# Worked Problems on a Mixed Surface: Binding a Thiol Methyltransferase

The target is a thiol methyltransferase from leotiomyceta, and the sequence shown may be one domain of it. The chosen site poses a mixed chemical problem. Basic side chains call for acidic partners, a proline and a leucine offer a greasy patch, tyrosine and tryptophan add aromatic surface, and a few acidic and amide groups can hydrogen-bond. A small helical binder has to answer all of these at once. The structures and the verdicts here are computed, not measured, and any of them may be mistaken.

Target: MTAPTNIDPKDVQAHLAQFKGDKYRDGWASLWDKGNGLPWDKGFPNPALEDALVQRRATIGGAIGQDAQGQSYRRKALVPGCGRGVDVLLLASFGFDAYGLEYSATAVEACKKEQAENHSWYRVRDQSIGQGNVTFIQGDFFDDAWLQKIGVALNGFDIIYDYTFFCALDPSMRPKWALRHTQLLSPSPAGNLICLEFPRHKDPKAAGPPYPSSSEAYMEHLSHPGEDIPYNEQGLIKQDPLRAPSKAGLERVAYWQPERTHETGQGENGKIEDRVSIWRRRN

Starting binder: MGYDPSKMSPEELEDFRKQEALFRKFVPELKRIKEESEAEFEAAMKAFADYTGISREYLDGLYEELQ

Co-folded model of the target and the binder:
């Protein structure tokens, strides 16, 4: 059996160009309906996430938290735009109650298949706390209906992992994307948004998806969620460190180059271009 | 934390130099702010330290060097 042929990125871009505004997510859903060979579907978790969960435990915390009464609880982790759910399964293997959110019903079915067929690849990392629950849900990241279906309150996720989701969005959606994270992320210091920043090395004027996604864009949008952020004619963020973060803004508490990432996050000579950042709600 | 370039990886140094260059770019505006209000200057320097992750002490040194 030969591996499926990946869809040409130009064909993805041409397809999505037909879908405007509120219909853009329908364009993504229809790409999933086309089946195998999707360029963003890597088939395994990004090793940068695994490494972060191990090496940055002092910042991110483990899967078991303590509530205000000192009672243990299993922390909730969300992966928006989870694709076939490999990162969700990784998070559950660390013991988190892990949630995968996808707009595409076909992607949600791919998640269930990945779990059923490949669960042995996601070995329990700590037998004393076990694997967390896994929930895959179809829903729109930007509305609340899916939260109600799973019984999770606003600001109810202690971990959110954002990878290949930011760069999949039309850049005009970036203010809403940032604002939505502030509505989903639990209070500091328990709530940690982990962004795997990709593709940072793409020409800032290049067409997407994936749209060029600089660390400066993450910084400005997450510091000023819901607000307009200026870009110059070269597609670069006009950074404004003197503009005070909004009250809803997130604070970057860590930023580093991962030691390992997917091949697509590497530039010339294997130079790792990806960065990982961790964000918390401001006190 | 010391900001010793010889102890940074090439990639850490690249990121640090970007943040330092950003600060240097804003020094003329910071000077104008200080001339108008010491309180606004203090707030701006704190904002830069928070934004860049560079210590206030280091940024104070850079500011003075560029006067």
């Amino acid at each position: 059996m030969t591996a499926p042929t990946n869809i040409d990125p130009k064909d993805v871009q041409a397809h999505l160009a037909q879908f405007k505004g509120d219909k853009y997510r329908d364009g993504w859903a229809s790409l999933w309906d086309k089946g195998n060979g999707l360029p963003w579907d890597k088939g395994f978790p990004n090793p940068a996430l695994e490494d972060a969960l191990v090496q940055r435990r002092a910042t991110i915390g483990g899967a078991i938290g303590q509530d205000a009464q000192g009672q243990s609880y299993r922390r909730k982790a969300l992966v928006p735009g989870c694709g076939r759910g490999v990162d969700v399964l990784l998070l559950a293997s660390f013991g988190f109650d892990a949630y995968g959110l996808e707009y595409s019903a076909t992607a949600v079915e791919a998640c269930k298949k990945e779990q059923a067929e490949n669960h042995s690849w996601y070995r329990v990392r700590d037998q004393s706390i076990g694997q967390g629950n896994v929930t895959f849900i179809q829903g729109d990241f930007f509305d609340d209906a899916w939260l109600q279906k799973i019984g999770v309150a606003l600001n109810g996720f202690d971990i959110i992992y954002d990878y290949t989701f930011f760069c999949a969005l039309d850049p005009s959606m970036r203010p809403k994307w940032a604002l939505r994270h502030t509505q989903l992320l639990s209070p500091s210091p328990a709530g940690n948004l982990i962004c795997l920043e990709f593709p940072r090395h793409k020409d800032p004027k290049a067409a997407g998806p994936p749209y060029p996604s600089s660390s400066e864009a993450y910084m400005e949008h997450l510091s000023h969620p819901g607000e307009d952020i200026p870009y110059n004619e070269q597609g670069l963020i006009k950074q404004d460190p003197l503009r005070a973060p909004s009250k809803a803004g997130l604070e970057r508490v860590a930023y580093w180059q991962p030691e390992r990432t997917h091949e697509t996050g590497q530039g010339e000579n294997g130079k790792i271009e990806d960065r990982v950042s961790i964000w918390r709600r401001r006190n | 934390m010391g900001y010793d370039p010889s102890k940074m990886s090439p990639e850490e140094l690249e990121d640090f130099r970007k943040q330092e260059a950003l600060f240097r770019k804003f020094v003329p505006e910071l000077k104008r702010i200080k001339e108008e209000s010491e309180a606004e200057f203090e707030a701006a320097m704190k904002a830069f330290a928070d934004y860049t992750g560079i210590s206030r002490e280091y940024l104070d040194g850079l500011y003075e060097e560029l006067q």

In the starting binder, helix 1 sets Glu14 and Asp15 in salt bridges with the target's Lys271 and Arg275. Its Leu22 and Phe26, with Phe48 from helix 2, cover the target's Pro241. Tyr51, also on helix 2, packs on the target's Met219, Glu220 and Pro241 and hydrogen-bonds to Glu220 and Gln239.

## The loop end and the first helix

Q: The first candidate is A21E, on helix 1. Ala21 has no steady contact with the target. Is A21E likely to strengthen binding?

A: No, it is probably neutral, so the starting design remains the best design so far. Glu21 also finds no steady partner. Ser9 picks up a hydrogen bond to the target's Gln257, but the prediction does not move with it. A residue that faces away from the target probably has little say in binding.

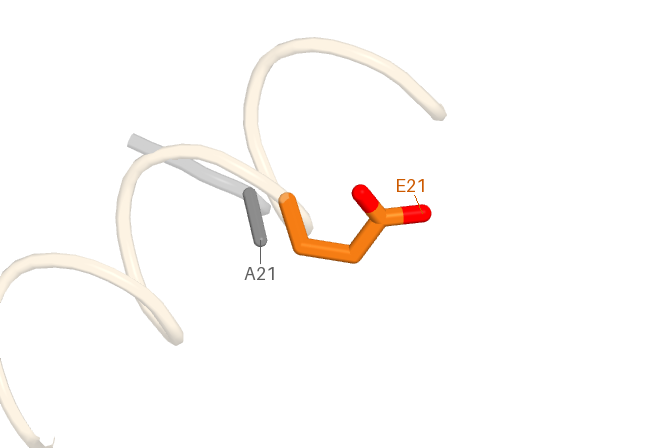
Close-up of A21E, with the old side chain in gray and the new one in orange; no target residue, which would be blue, is close enough to be drawn. Throughout, dashed lines are the polar contacts of just the one model drawn; a bond that most other predictions lack is treated as absent in the text.

Q: G2P changes the loop before helix 1, where Gly2 touches nothing steadily. If G2P were adopted, would it be worth keeping for binding purposes?

A: Not especially; predicted binding barely changes, and Gly2 stays. Pro2 makes no steady contact either, which probably explains the flat result.

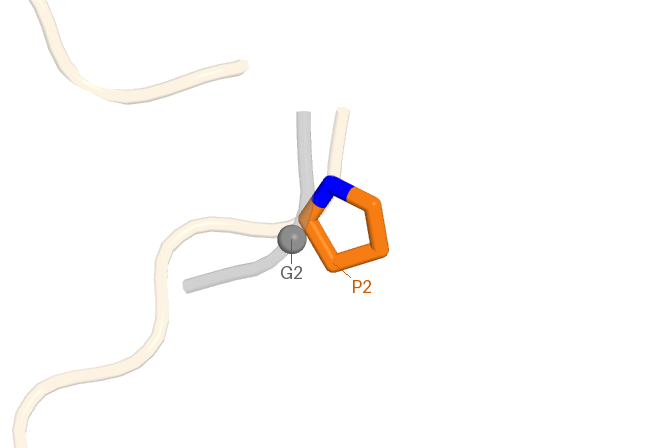
Close-up of G2P; no target residue is close enough to be drawn.

Q: The next candidate joins M1F + L30I. Met1, in the loop, has no steady contact, and Leu30, on helix 1, only grazes the target's Leu242. Does the pair help or hurt?

A: It helps, by prediction, and both replacements carry forward. Phe1 now packs on the target's Tyr255, and Ile30 sits more firmly on Leu242. The likely reason is added aromatic and greasy contact, though the pair does not show which replacement matters more.

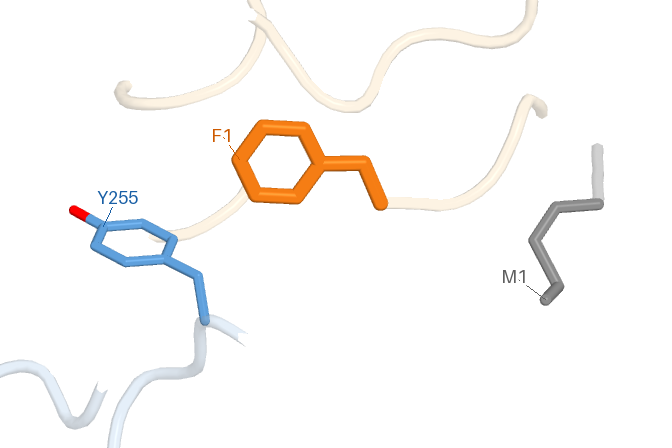
Close-up of M1F, with the old binder laid onto the new pose and the target's Tyr255 drawn.

Q: F1G + A47V removes the Phe1 side chain that packs on the target's Tyr255, and enlarges Ala47 on helix 2, which lightly touches Pro241. Rate F1G + A47V as positive, negative, or null for affinity.

A: Negative, most likely, so Phe1 and Ala47 stay. Gly1 has no steady contact. Val47 adds only light touches to the target's Arg243 and Ala244 beside Pro241. Losing the aromatic contact at Tyr255 may be the cost, but the two replacements are not separated.

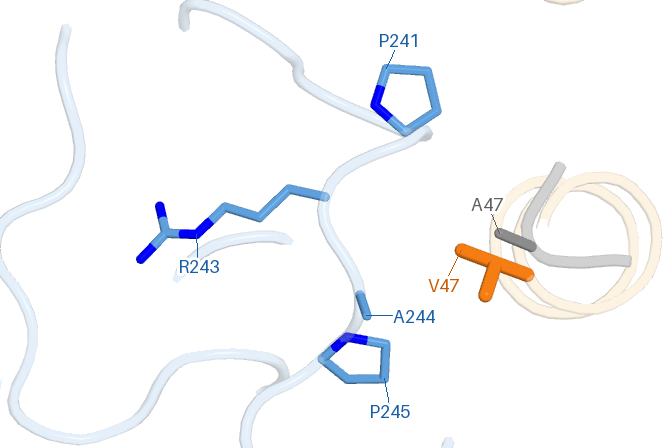
Close-up of A47V, with the target's Pro241, Arg243, Ala244 and Pro245 drawn.

Q: S9T alters the loop residue Ser9, which has slight contact with the target's Gln257. What does S9T do to the binder's affinity for the target?

A: Nothing meaningful; affinity is expected to hold steady, and Ser9 stays for now. Thr9 does hydrogen-bond to Gln257. Serine and threonine both carry a hydroxyl, so the swap is probably too mild to matter much.

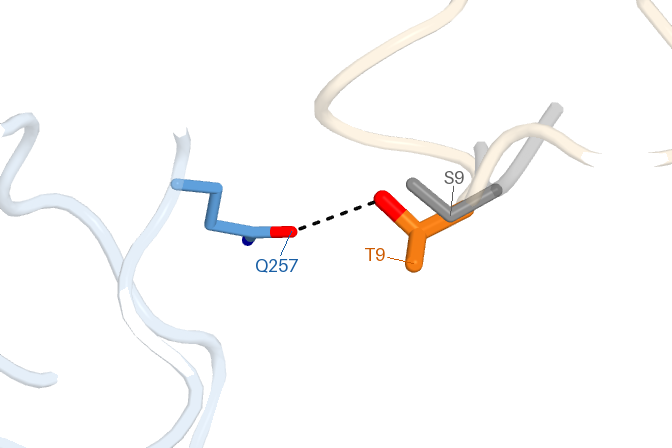
Close-up of S9T, with the target's Gln257 drawn.

## Around Pro241 and Leu242

Q: S9T + F26W + F48M brings the threonine back with two changes on the greasy patch. Phe26 and Phe48 both pack on the target's Pro241 and Leu242. Does the trio leave binding unchanged?

A: No, predicted binding goes up, and all three replacements carry forward. Trp26 keeps Pro241 and Leu242 and adds the target's Asp240, while Met48 holds the same two residues as before. Asp15 loses a salt bridge with Arg200, and Glu29 no longer packs on Leu242. Since S9T alone was neutral, the gain more likely comes from the other two, perhaps through tryptophan's larger surface.

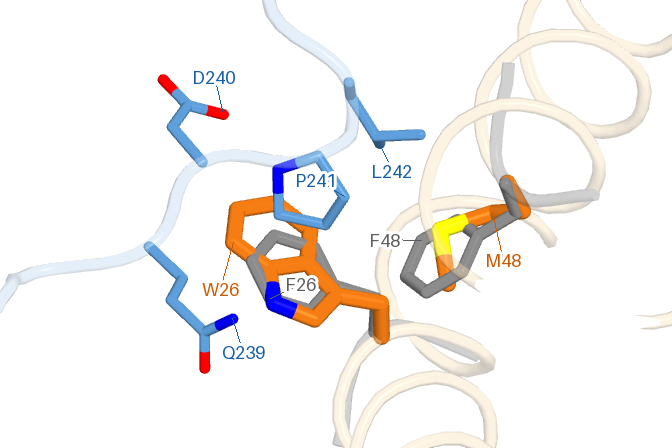
Close-up of F26W and F48M, with the target's Gln239, Asp240, Pro241 and Leu242 drawn.

Q: E11S + Y51V + T52Y spans both helices. Glu11 packs on the target's Gln257 and Lys271, Tyr51 packs around Pro241 and hydrogen-bonds to Glu220 and Gln239, and Thr52 lightly touches Arg252. Is this candidate likely to strengthen binding?

A: No, it probably weakens it, and by a large margin, so none of the three is kept. Ser11 hydrogen-bonds to Arg275 through both backbone and side chain. Val51 keeps packing on Met219 and gains Pro245, but loses both hydrogen bonds. Tyr52 packs on Pro241 and bonds to Glu220. That new tyrosine seems not to make up for the lost polar contacts of Tyr51, though three replacements at once leave the blame shared.

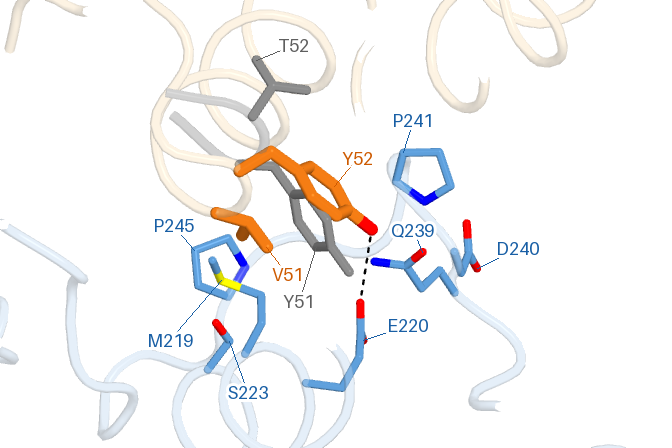
Close-up of Y51V and T52Y, with target residues including Met219, Glu220, Gln239 and Pro241 drawn.

Q: W26N + M48Y returns to the greasy patch. Trp26 packs on the target's Asp240, Pro241 and Leu242, and Met48 on the last two. If W26N + M48Y were adopted, would it be worth keeping for binding purposes?

A: No, binding is predicted to decline with it, and Trp26 and Met48 stay. Asn26 only brushes Pro241 and Leu242, whereas Tyr48 still packs on both. Glu14 also loses its salt bridge with Lys271. The small, polar asparagine is the likelier weak point, but the pair does not prove it.

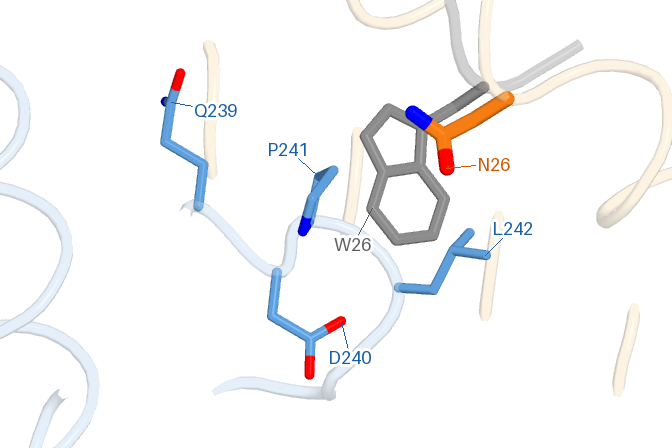
Close-up of W26N, with the target's Gln239, Asp240, Pro241 and Leu242 drawn.

Q: Y51F stands alone, and takes only the hydroxyl from Tyr51, which packs on the target's Met219, Glu220, Gln239 and Pro241 and hydrogen-bonds to Glu220 and Gln239. Does Y51F help or hurt?

A: It hurts, and badly, according to the prediction, so Tyr51 stays. Phe51 packs on the same four residues but can make neither hydrogen bond. Some contacts on helix 1 shift as well, including the loss of Glu14's salt bridge with Lys271. The missing hydroxyl is the most direct explanation.

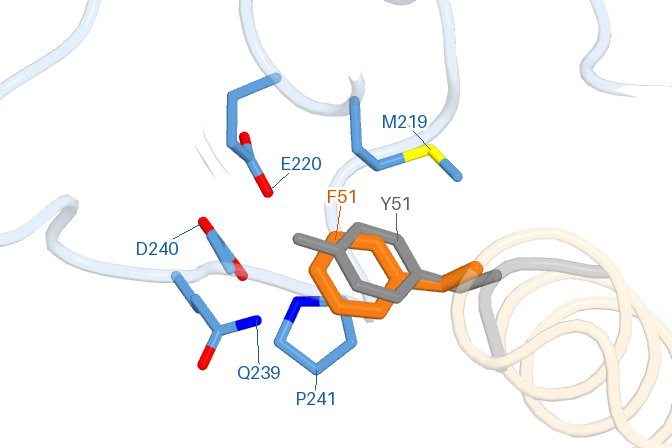
Close-up of Y51F, with the target's Met219, Glu220, Gln239, Asp240 and Pro241 drawn.

Q: I30N, another single replacement, changes Ile30, which in the current best design has only slight contact with the target's Leu242. Rate I30N as positive, negative, or null for affinity.

A: Negative, most likely, and strongly so; Ile30 stays. The modelled complex is too uncertain for Asn30's contacts to be read. A polar amide is probably a poor substitute for a greasy side chain next to leucine, but so slight a contact does not fully explain so large a drop.

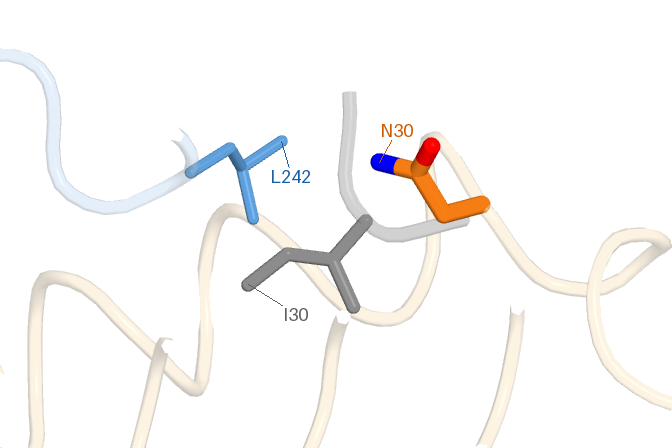
Close-up of I30N, with the target's Leu242 drawn.

Q: E14K + A47E + M48Q changes three positions. Glu14 forms a salt bridge with the target's Lys271, Ala47 lightly touches Pro241, and Met48 packs on Pro241 and Leu242. What does this candidate do to the binder's affinity for the target?

A: It lowers it, by a wide predicted margin, and all three old residues stay. No trustworthy placement emerges, so there are no new contacts to describe. Lys14 would bring positive charge to a spot where Glu14 paired with a lysine, which may be part of the trouble; the share of each replacement is unknown.

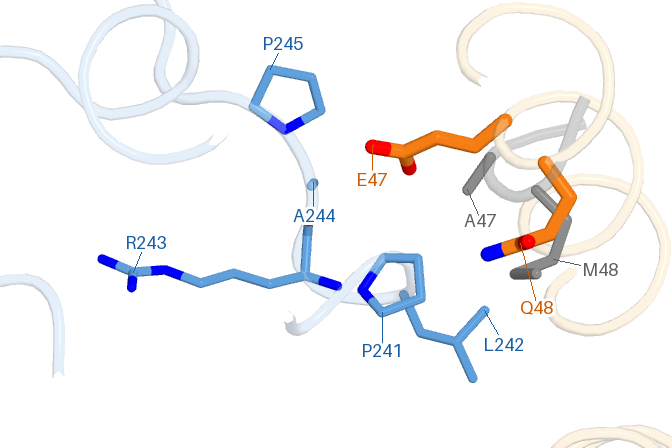
Close-up of A47E and M48Q, with the variant laid onto the earlier design's pose and target residues including Pro241 and Leu242 drawn.

## The helix 1 face near Lys271 and Arg275

Q: E11M + D15E + L22Y runs along helix 1. Glu11 packs on the target's Gln257 and Lys271, Asp15 packs on Tyr255 and forms a salt bridge with Arg275, and Leu22 packs on Gln239 and Pro241. Does this candidate leave binding unchanged?

A: No, binding is predicted to go down, and steeply, so the old residues stay. The model again settles on no reliable pose, and the contacts cannot say why. D15E at least keeps its negative charge, so a lost charge there is not the answer.

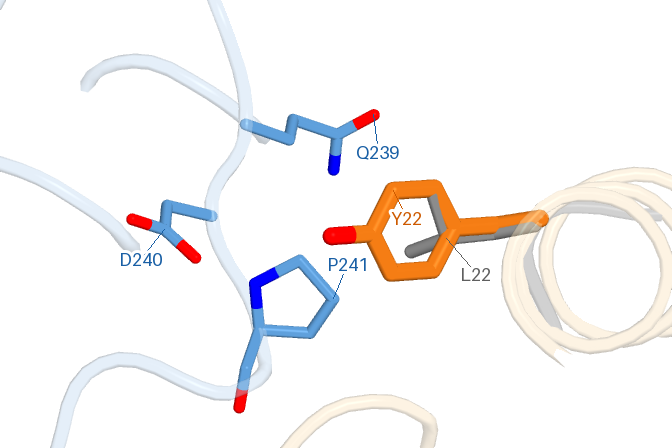
Close-up of L22Y, with the variant laid onto the earlier design's pose and the target's Gln239, Asp240 and Pro241 drawn.

Q: E11A + E14Y + K18A strips charge from the same helix. Glu11 packs on the target's Gln257 and Lys271, Glu14 forms a salt bridge with Lys271, and Lys18 forms one with Glu216 while sitting near the like-charged Arg200. Is this candidate likely to strengthen binding?

A: No, it is probably neutral, and none of it is carried forward. Ala11 still packs on Gln257, but Tyr14 and Ala18 have no steady contact. Removing Lys18 from beside Arg200 may offset the lost salt bridges, though the trio cannot confirm that.

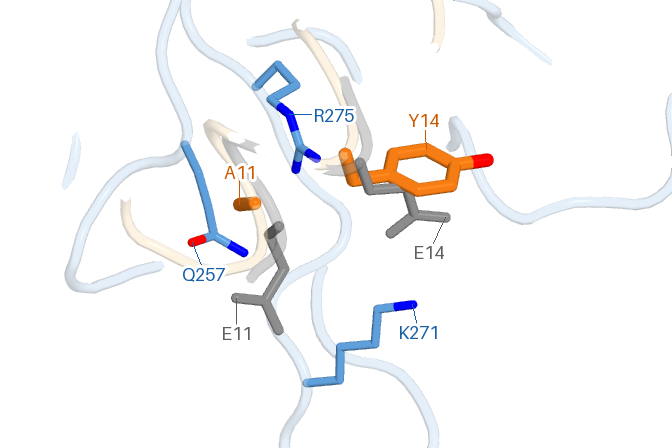
Close-up of E11A and E14Y, with the target's Gln257, Lys271 and Arg275 drawn.

Q: E11G takes away the whole side chain of Glu11, which packs on the target's Gln257 and Lys271. If E11G were adopted, would it be worth keeping for binding purposes?

A: Yes, predicted binding improves with it, by a large step, and Gly11 is kept. The backbone at Gly11 now hydrogen-bonds to Gln257 and Arg275. Phe1 gains a backbone-to-backbone hydrogen bond with Arg252 and packs on Arg252 and Val253, while Lys18 loses its salt bridge with Glu216. With no side chain in the way, the helix backbone can probably come closer to the target.

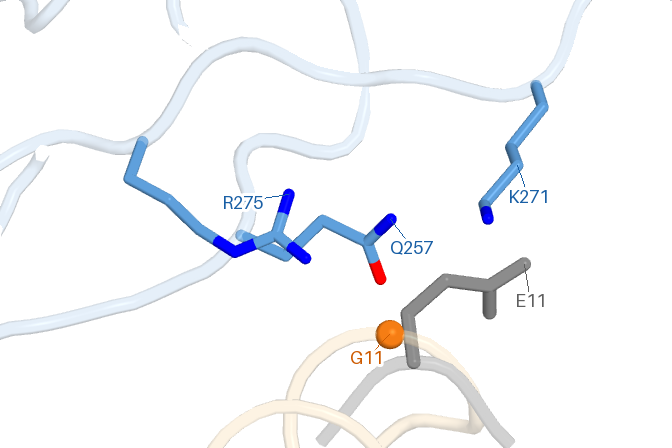
Close-up of E11G, with the target's Gln257, Lys271 and Arg275 drawn.

## The final design

The overall best is this last candidate, which carries M1F, L30I, S9T, F26W, F48M and E11G. It is predicted to bind far better than the starting design.

Final binder: FGYDPSKMTPGELEDFRKQEALFRKWVPEIKRIKEESEAEFEAAMKAMADYTGISREYLDGLYEELQ

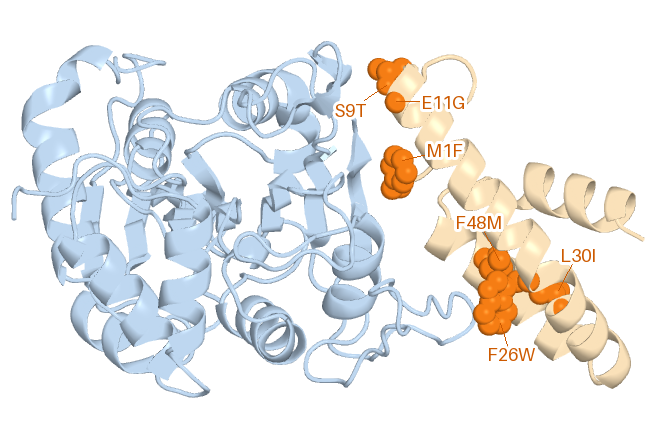
The whole final complex, with the target in pale blue, the binder in pale orange, and the side chains that differ from the start as orange spheres.

## What this target wants from a binder

The predictions favor a tyrosine at position 51 most clearly: removing its hydroxyl alone is costly, so packing near Pro241 should come with hydrogen bonds to Glu220 and Gln239. Position 30 should stay greasy, since asparagine alone is predicted to do serious harm.

Position 11 favors glycine, whose backbone can reach Gln257 and Arg275. Alanine there was neutral, but only in company with other changes.

Other lessons are less certain because replacements came together. Position 1 seems to suit an aromatic side chain against Tyr255. Positions 26 and 48 seem to suit tryptophan and methionine over Pro241 and Leu242, and small or polar substitutes there appear only in losing candidates. Leu22 supports the same patch, and its one replacement, tyrosine, also came in a losing set.

Asp15 answers Arg200 and Arg275, and Glu14 answers Lys271. Acidic residues fit these basic neighbors, and a lysine at 14 is best avoided, although the neutral result with Tyr14 suggests that this salt bridge is not indispensable. Lys18 sits near Arg200 without an obvious benefit. Positions 2 and 21 touch nothing steadily, and changes there are predicted to matter little.